The surface this antibody Fv covers is a patch of loops flanked by strands and helices, where basic side chains mix with aromatic and aliphatic ones. It belongs to the large ribosomal subunit protein uL18 of Candidatus Daviesbacteria. All structures and binding outcomes here are computed, and none is measured.

Target sequence: MKIRKRIVGTEKSPRLSVFRSSKHIYAQIIDDSQGKTLVSVSDLTISGKKTEKAYAVGKKLAEKAVKKKITEVIFDRGGFLYHGRITELAKGAREGGLKF

Starting Fv: VH: EVQLVESGGGLVQPKGSLKLSCAASGFTFSSYYMNWVRQAPGKGLEWVARIDDKQYNYATYYADSVKDRFTISRDDSQSMLYLQMNNLKTEDTAMYYCVRLNVGTVDDPDPPPFDYWGQGTLVTVSA VL: DIQMTQSTSSLSASLGDRVTISCRASQDIDDDLNWYQQKPDGTVKVLIYYTDKLHSGVPSRFSGSGSGTDYSLTISNLEQEDIATYFCQQVFKTPYTFGGGTKLEIK

Computed backbone of the complex, before any changes:
Amino acid sequence: MKIRKRIVGTEKSPRLSVFRSSKHIYAQIIDDSQGKTLVSVSDLTISGKKTEKAYAVGKKLAEKAVKKKITEVIFDRGGFLYHGRITELAKGAREGGLKF
Amino acid sequence: EVQLVESGGGLVQPKGSLKLSCAASGFTFSSYYMNWVRQAPGKGLEWVARIDDKQYNYATYYADSVKDRFTISRDDSQSMLYLQMNNLKTEDTAMYYCVRLNVGTVDDPDPPPFDYWGQGTLVTVSA
Amino acid sequence: DIQMTQSTSSLSASLGDRVTISCRASQDIDDDLNWYQQKPDGTVKVLIYYTDKLHSGVPSRFSGSGSGTDYSLTISNLEQEDIATYFCQQVFKTPYTFGGGTKLEIK
């Protein structure tokens, strides 16, 4: 196949993937070469406003990733626009040590 | 300056076909999602279709009212957006607008979405 | 699909008035709500995006508010140039549905 359907991470820069519903936000880091989720975090157990929780999800995801020696990722916003909770998650992920 | 110029509208009979074009200039066309929005005479606005950029493999999305009859496509090398309309119905009579969707980036977040609209091209479907 | 309802289809007001146009979503859209002005000549411009952000060049007499399913556009100190139809739109997920519009007329 010469045409890919989605953003694809590499072995050295796995994909940080985001999903949100109206109430919750989820993030994971995926090694697309193996089809394997390396790290995942959601806001299901985090208290606060939606945007504060999104920042915390991003930061917690990054901290877990760094412990596994993952420091560079390809940020995949999914089908979501870069605003609101998506932006806050990205800020938290960078603060927690991820480069993208 | 950003410009979106639609063309290809006209009078067509029911069950006919028509292809709309939108010529874009003044921005990096390939970096934006593009949409068609329509407005029937005397009626409100209706979102019709979206096409993503190359990063998302040009994924397409349609309103239920046009699904399987309309095809949105783009040519990034010519900065052109298209809408192929098949099996046209009288309820497809509308002004069709080409609309840019600014999805933002990690480094430039929170832009106004649907930030530029063309002047529209009129499609009339009449027996 | 998310349905957007503008319960008032037509509104008359006097110059200098304060008017509020309502928009309701069939589900929580997480503040992903835009407002558009369509002039009588058909020209459409964005006024407010993401509930309360004022687009560049839009007079400060326009403001937006709301959350969850209920949103409002407020126009203070109504001017003649504000004769238009106003539409809300959710941009939370496709299909990006619009409200039915509220036509504003000056007495």
């Amino acid at each position: 196949m010469k045409i890919r359907k989605r953003i694809v991470g590499t072995e050295k820069s796995p994909r940080l993937s985001v999903f949100r519903s109206s109430k919750h936000i989820y993030a994971q880091i995926i090694d697309d070469s193996q089809g394997k989720t390396l790290v995942s975090v959601s806001d299901l157990t985090i208290s606060g406003k939606k945007t504060e929780k999104a920042y915390a999800v991003g930061k917690k995801l990054a901290e877990k990733a760094v412990k596994k020696k993952i420091t560079e990722v390809i940020f995949d916003r999914g089908g979501f626009l870069y605003h609101g909770r998506i932006t806050e998650l990205a800020k938290g992920a960078r603060e927690g040590g991820l480069k993208f | 300056e950003v410009q979106l110029v639609e063309s290809g509208g006209g009078l067509v009979q029911p069950k006919g076909s028509l292809k709309l074009s939108c010529a874009a200039s003044g921005f990096t066309f390939s970096s934006y999602y593009m949409n068609w929005v329509r407005q029937a005479p005397g009626k409100g606005l209706e979102w019709v279709a979206r096409i993503d950029d190359k990063q998302y493999n040009y994924a397409t999305y349609y309103a239920d009212s046009v699904k399987d009859r309309f095809t949105i496509s783009r040519d990034d090398s010519q900065s052109m957006l298209y809408l192929q309309m098949n099996n046209l119905k009288t309820e497809d009579t509308a002004m069709y607008y080409c609309v840019r969707l600014n999805v933002g980036t990690v480094d430039d977040p929170d832009p106004p979405p649907f930030d530029y609209w063309g002047q529209g091209t009129l499609v009339t479907v009449s027996a | 699909d998310i349905q957007m309802t503008q319960s008032t289809s037509s509104l008359s007001a006097s110059l200098g008035d304060r008017v509020t146009i309502s928009c309701r979503a069939s589900q929580d859209i997480d503040d992903d709500l835009n407002w558009y002005q369509q002039k009588p000549d058909g020209t459409v411009k964005v006024l407010i995006y993401y509930t309360d952000k004022l687009h560049s060049g839009v007079p400060s007499r326009f403001s937006g508010s709301g959350s969850g399913t209920d949103y409002s556009l407020t126009i203070s100190n109504l001017e003649q140039e504000d004769i238009a139809t106003y539409f809300c739109q959710q941009v939370f997920k496709t299909p990006y549905t619009f409200g039915g519009g509220t036509k504003l007329e000056i007495k």

Numbering is sequential along each chain. Binder residues are marked heavy or light, and unmarked residues are the target's. Heavy CDR3 lies along Leu81 to Gly84, heavy CDR1 and CDR2 meet Arg77, and the light chain faces Arg20, Lys50, His83 and Arg85. Each mutant is compared with the template, the best design so far, which is initially the starting Fv.

The first mutant combines heavy Tyr33His and Val103Tyr, and predicted binding is much weaker. In the template, heavy Tyr33 hydrogen-bonds to Arg77, while heavy Val103 rests against Arg77 and Leu81 and pairs its backbone with Tyr82. The mutant has no reliable pose. A ring may crowd the valine's site, but either edit could be responsible.

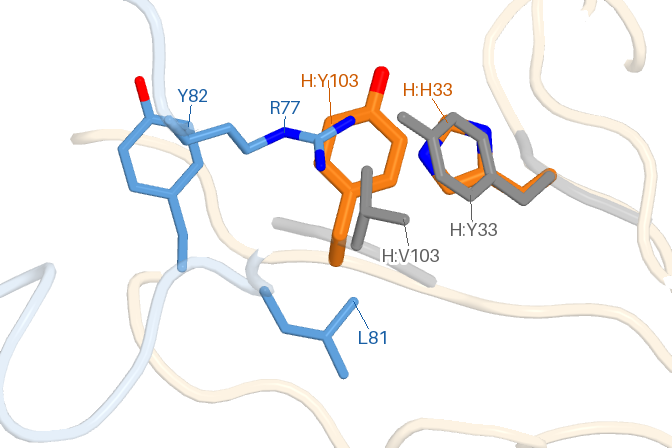
Heavy Val103Tyr and Tyr33His overlaid on the template's pose near Arg77, Leu81 and Tyr82, with old side chains gray, new ones orange and target residues blue. Only one of the repeated predictions is pictured each time, with dashes for its possible hydrogen bonds; the text goes by what most predictions agree on, which may be fewer bonds.

Heavy Gly104Ala with Pro113Thr is strongly disfavored by the calculation. The original CDR3 residues only graze Tyr82 and Leu81, respectively, yet the mutant cannot be placed confidently. Glycine and proline both shape backbones, so an altered loop is a plausible cause.

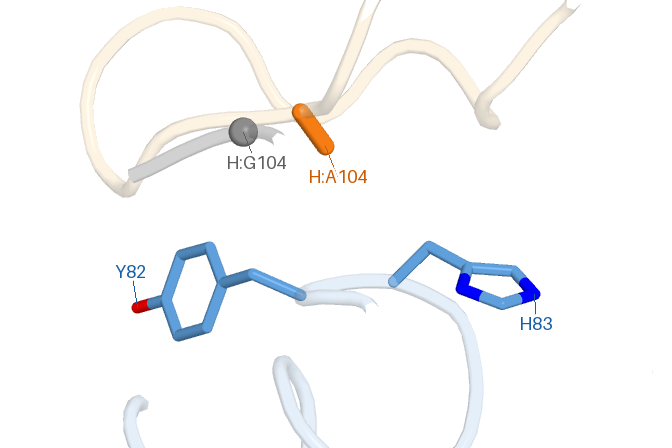
Heavy Gly104Ala beside Tyr82 and His83.

Heavy Asn57Lys plus Val106Pro is predicted to be harmless, with no gain either. The lysine gives up the asparagine's contact with Lys5 and merely brushes Arg4 and Arg6. The proline loses Phe75 but, being compact and nonpolar like valine, still sits against Tyr82 and Phe100. The template stays.

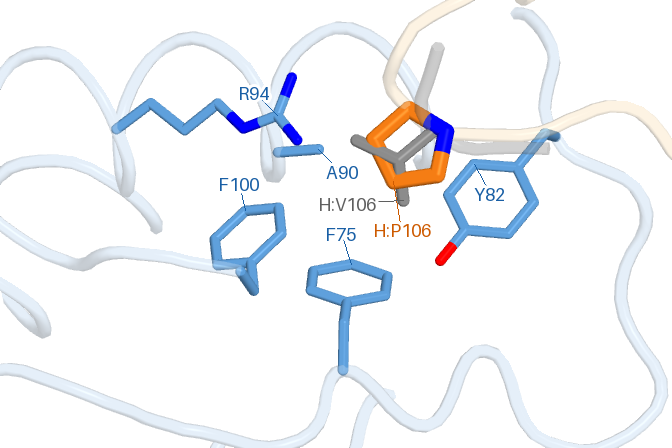
Heavy Val106Pro among Phe75, Tyr82 and Phe100.

When heavy Gly104Ala accompanies Val106Pro, predicted affinity decreases sharply. No dependable pose remains to show the fate of their contacts around Tyr82. The proline is tolerated in the previous mutant, so suspicion falls on the alanine, whose methyl group may obstruct a turn that glycine allows.

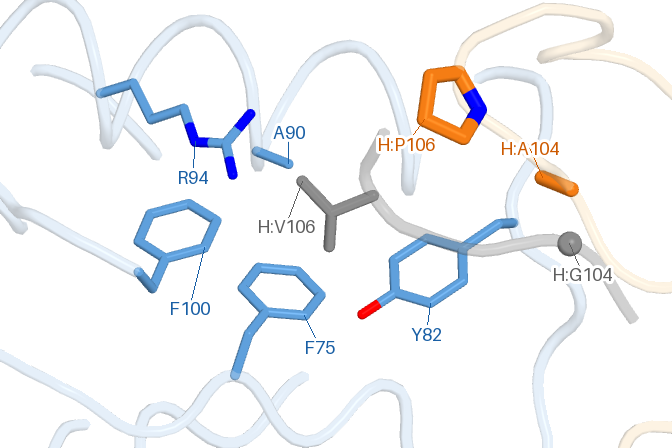
Heavy Val106Pro and Gly104Ala overlaid on the template's pose near Phe75, Tyr82 and Phe100.

For heavy Leu101Gln with Asp110Ser, the predicted effect is strongly negative. The polar glutamine keeps little of the leucine's contact with Leu81. The serine preserves the backbone hydrogen bond to Tyr82 but loses the aspartate's contacts with His83 and the Gly84 backbone. The pose shifts, and light Asp28 leaves Ser22.

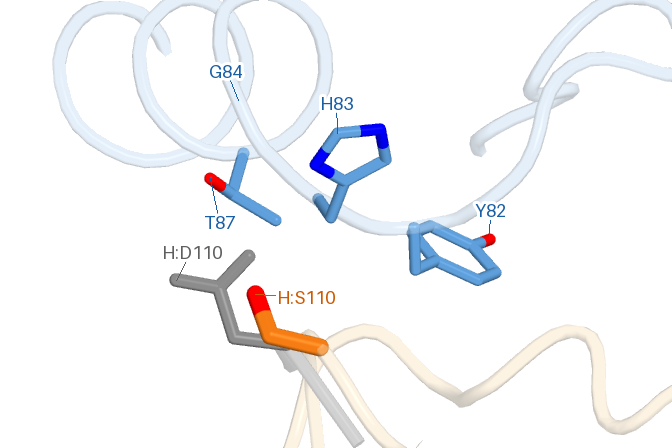
Heavy Asp110Ser near Tyr82, His83 and Gly84.

Heavy Thr105Ser and Asp107Glu leave predicted binding about the same. The serine skims Tyr82 as the threonine does. The longer glutamate loses the salt bridge to Arg94, and heavy Pro109 slips off Thr87, suggesting that neither contact is essential. These edits are not kept.

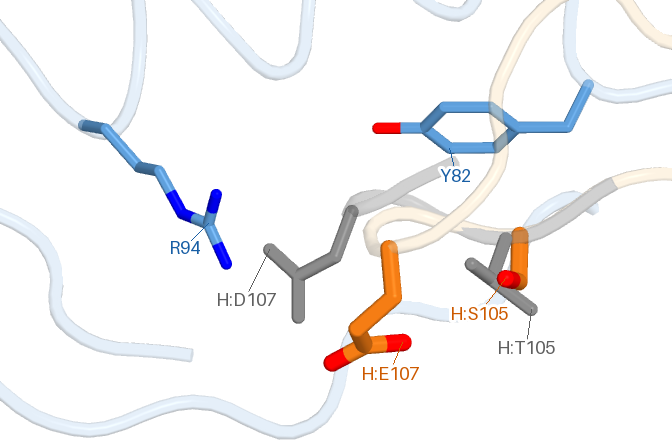
Heavy Asp107Glu and Thr105Ser with Tyr82 and Arg94.

With heavy Asn57Tyr and light Asp28Glu, predicted affinity increases. The tyrosine still meets Lys5, perhaps offering its aliphatic stem a broader surface. The glutamate trades the aspartate's Ser22 contact and Lys50 salt bridge for a faint touch on Lys50, and light Phe92 loses Ser21. Elsewhere, heavy Tyr33 gains contact with Leu81 and a hydrogen bond to the Gly79 backbone, and heavy Asp53 forms a salt bridge with Arg77. The benefit may therefore be indirect, and neither edit can take sole credit. This mutant becomes the template.

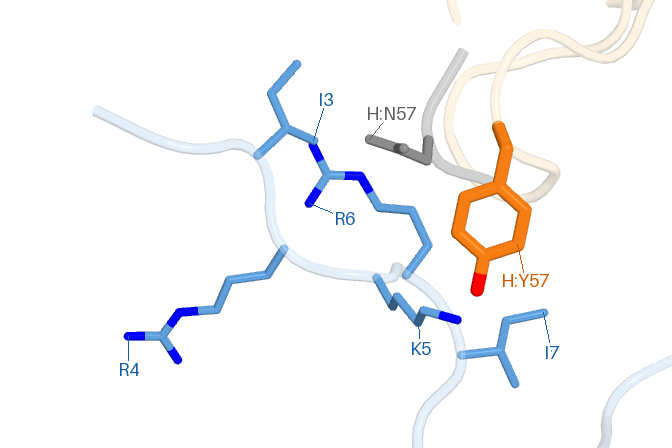
Heavy Asn57Tyr beside the stretch from Ile3 to Ile7, including Lys5.

Heavy Asp110Ser paired with light Tyr50Trp is predicted to be very harmful. The serine keeps the hydrogen bonds to Tyr82 and His83, and the larger ring reaches Leu81 as well as His83. However, the newly gained contacts of heavy Tyr33 and Asp53 disappear. Local contacts explain little, though the missing negative charge may matter on so basic a target.

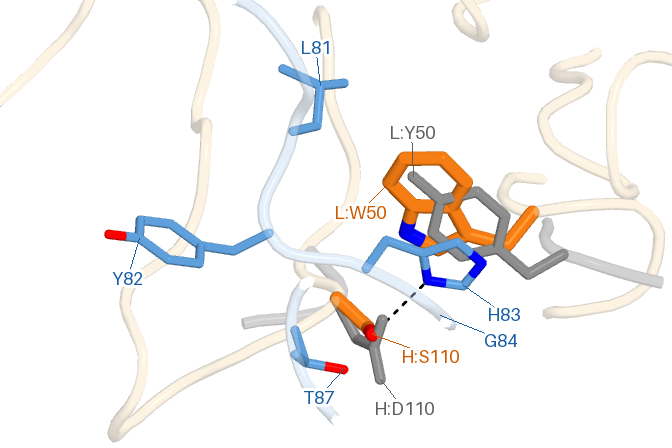
Heavy Asp110Ser and light Tyr50Trp around Leu81, Tyr82 and His83.

The calculation strongly disfavors heavy Tyr57Met with Gly104Ile. The edits replace the ring against Lys5 and the glycine next to Tyr82, and no trustworthy pose results. As with alanine, a side chain at heavy position 104 may distort the loop, though the methionine could contribute.

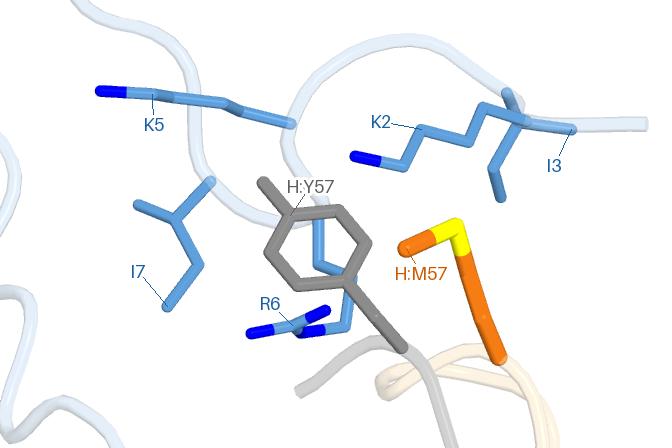
Heavy Tyr57Met near Lys5, Arg6 and Ile7.

Light Asp30Gln and Tyr50His make predicted binding far weaker. In the template, the aspartate forms salt bridges with Lys50 and Arg85, and the tyrosine lies against His83. The mutant's placement is uncertain, but a neutral glutamine cannot supply that charge pairing.

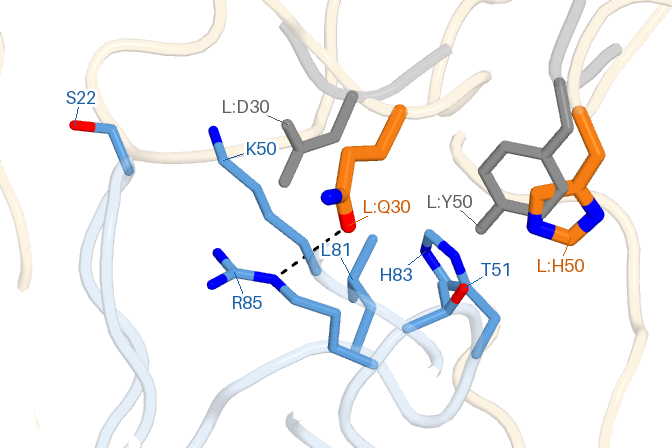
Light Asp30Gln and Tyr50His with Lys50, His83 and Arg85.

Heavy Asp110Gly with light Tyr50Phe has a negative predicted effect. Glycine retains the backbone bond to Tyr82 but loses the hydrogen bond to His83, while the phenylalanine contacts both His83 and Leu81. Heavy Pro113 gains Leu81 and heavy Tyr33 leans on Arg77. Yet heavy Tyr33 again loses Gly79 and Leu81, and heavy Asp53 its salt bridge, so the added packing seems insufficient compensation.

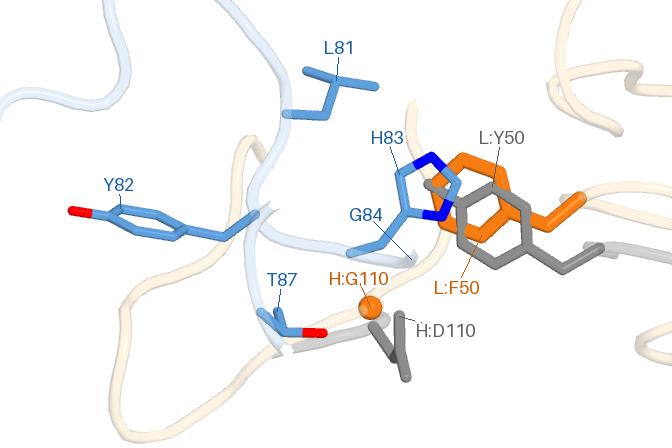
Heavy Asp110Gly and light Tyr50Phe near Leu81, Tyr82 and His83.

Heavy Tyr33Leu together with Val103Ala is predicted to be helpful. The leucine drops the tyrosine's hydrogen bonds and only brushes Arg77 and Leu81. The alanine sheds the valine's packing against those residues but keeps the backbone bond to Tyr82. Heavy Arg50 now bonds to the Gly79 backbone, despite nearing the like-charged Arg77, and heavy Tyr56 switches a hydrogen bond from Asp76 to Tyr82. Heavy Asp53 loses Arg77, and heavy Gln55 loses Ile7. Smaller side chains may let the target loop settle differently, which would also fit the first mutant's result with tyrosine at heavy position 103. Both edits enter the template.

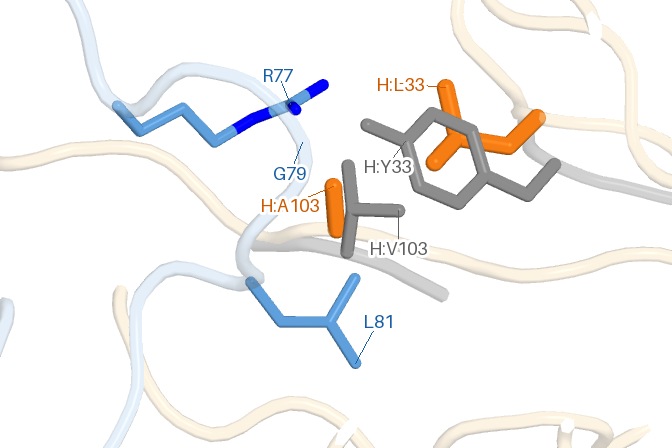
Heavy Val103Ala and Tyr33Leu around Arg77, Gly79 and Leu81.

Predicted affinity decreases steeply with heavy Asp52Asn and Leu101Glu. The asparagine loses a marginal contact with Arg77, and the glutamate scarcely reaches Leu81, a poor partner for a charge. The new hydrogen bonds of heavy Arg50 and Tyr56 vanish, although the older contacts of heavy Gln55 with Ile7 and heavy Tyr56 with Asp76 return.

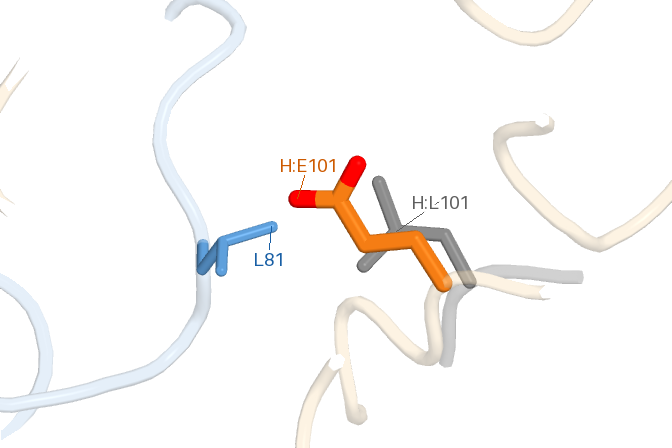
Heavy Leu101Glu beside Leu81.

Light Asp30Lys plus Tyr50Phe is disfavored by the calculation. The phenylalanine holds on to His83, but the lysine forfeits both salt bridges and just grazes Ser22, probably repelled by Lys50 and Arg85. Light Glu28 also loses a salt bridge to Lys50 that it makes in the current template, and heavy Tyr56 its bond to Tyr82. New backbone bonds to Ile7 from heavy Gln55 and Tyr57 apparently do not compensate.

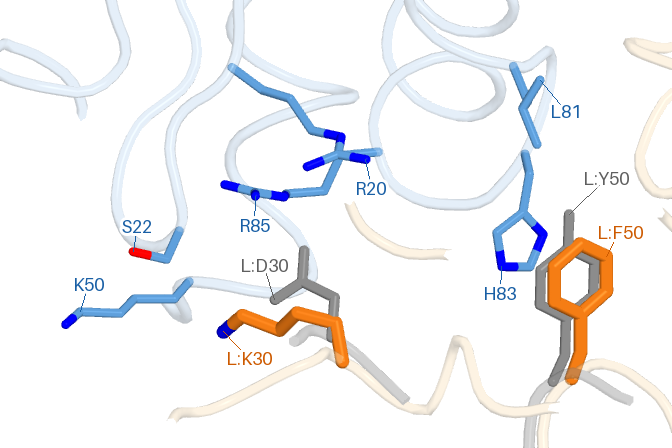
Light Asp30Lys and Tyr50Phe with Ser22, Lys50, His83 and Arg85.

Combining heavy Leu101Glu with light Phe92Leu gives much weaker predicted binding. The light-chain leucine keeps the backbone hydrogen bond and packing with Arg20 but misses Ser22. The glutamate again largely abandons Leu81. Every polar replacement at heavy position 101 accompanies a large loss, suggesting a need for hydrophobic contact, though none is tested alone.

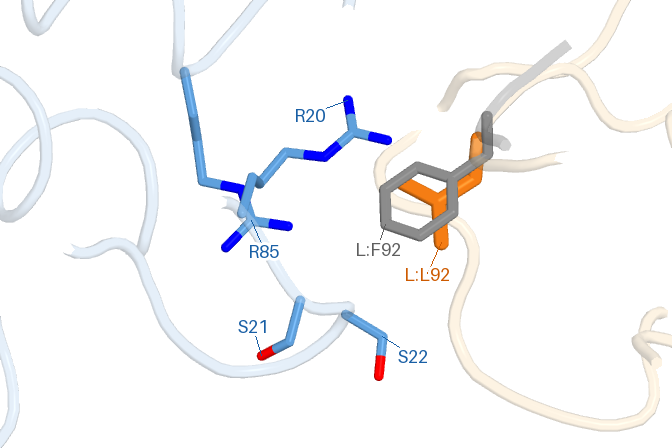
Light Phe92Leu near Arg20, Ser21 and Ser22.

Heavy Asp52Pro with Thr105Ser is predicted to be severely harmful. The serine, tolerated earlier, still skims Tyr82. The proline loses the slight Arg77 contact, and heavy Arg50 withdraws from Arg77 and Gly79. Both replacements of heavy Asp52 coincide with losing that Gly79 bond, so the aspartate may help position heavy Arg50 or offset its charge.

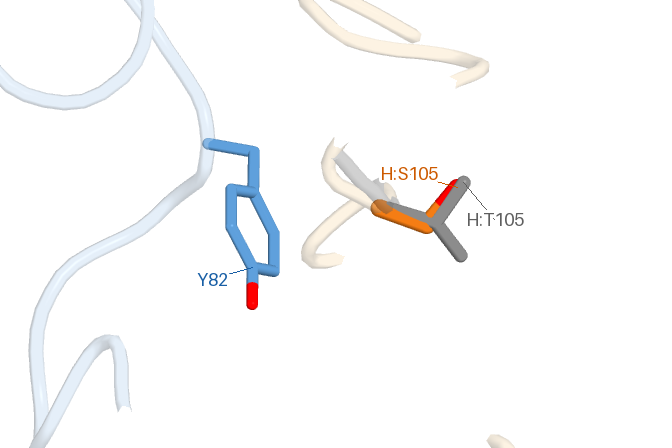
Heavy Thr105Ser beside Tyr82.

The best design carries heavy Tyr33Leu, Asn57Tyr and Val103Ala with light Asp28Glu. Its predicted binding is far stronger than that of the starting Fv, and its modelled interface is confident.

Best design: VH: EVQLVESGGGLVQPKGSLKLSCAASGFTFSSYLMNWVRQAPGKGLEWVARIDDKQYYYATYYADSVKDRFTISRDDSQSMLYLQMNNLKTEDTAMYYCVRLNAGTVDDPDPPPFDYWGQGTLVTVSA VL: DIQMTQSTSSLSASLGDRVTISCRASQEIDDDLNWYQQKPDGTVKVLIYYTDKLHSGVPSRFSGSGSGTDYSLTISNLEQEDIATYFCQQVFKTPYTFGGGTKLEIK

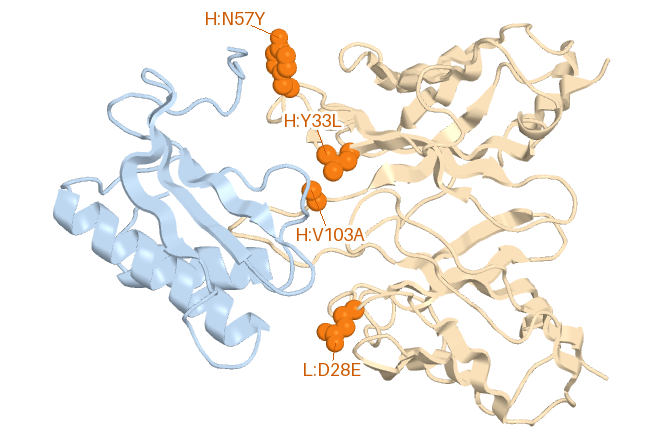
The whole final complex, with the target pale blue, the binder pale orange and side chains that differ from the start as orange spheres.

Because edits come in pairs, the preferences at single positions are inferences. The predictions favor a heavy CDR3 that bonds to the Tyr82 backbone through heavy positions 103 and 110, with leucine at heavy 101 against Leu81, glycine at heavy 104, a compact nonpolar residue at heavy 106 against Tyr82 and Phe100, and aspartate at heavy 110 by His83. Around Arg77, they favor leucine at heavy 33 paired with alanine at heavy 103, supported by heavy Arg50, Asp52 and Tyr56, with heavy Tyr57 against Lys5. On the light chain, they favor acids at 28 and 30 facing Lys50 and Arg85, tyrosine at 50 against His83, and phenylalanine at 92 over Arg20 and Ser22. They disfavor bulk at heavy 103, a side chain at heavy 104, polar residues at heavy 101, and removing the negative charge at heavy 52, heavy 110 or light 30.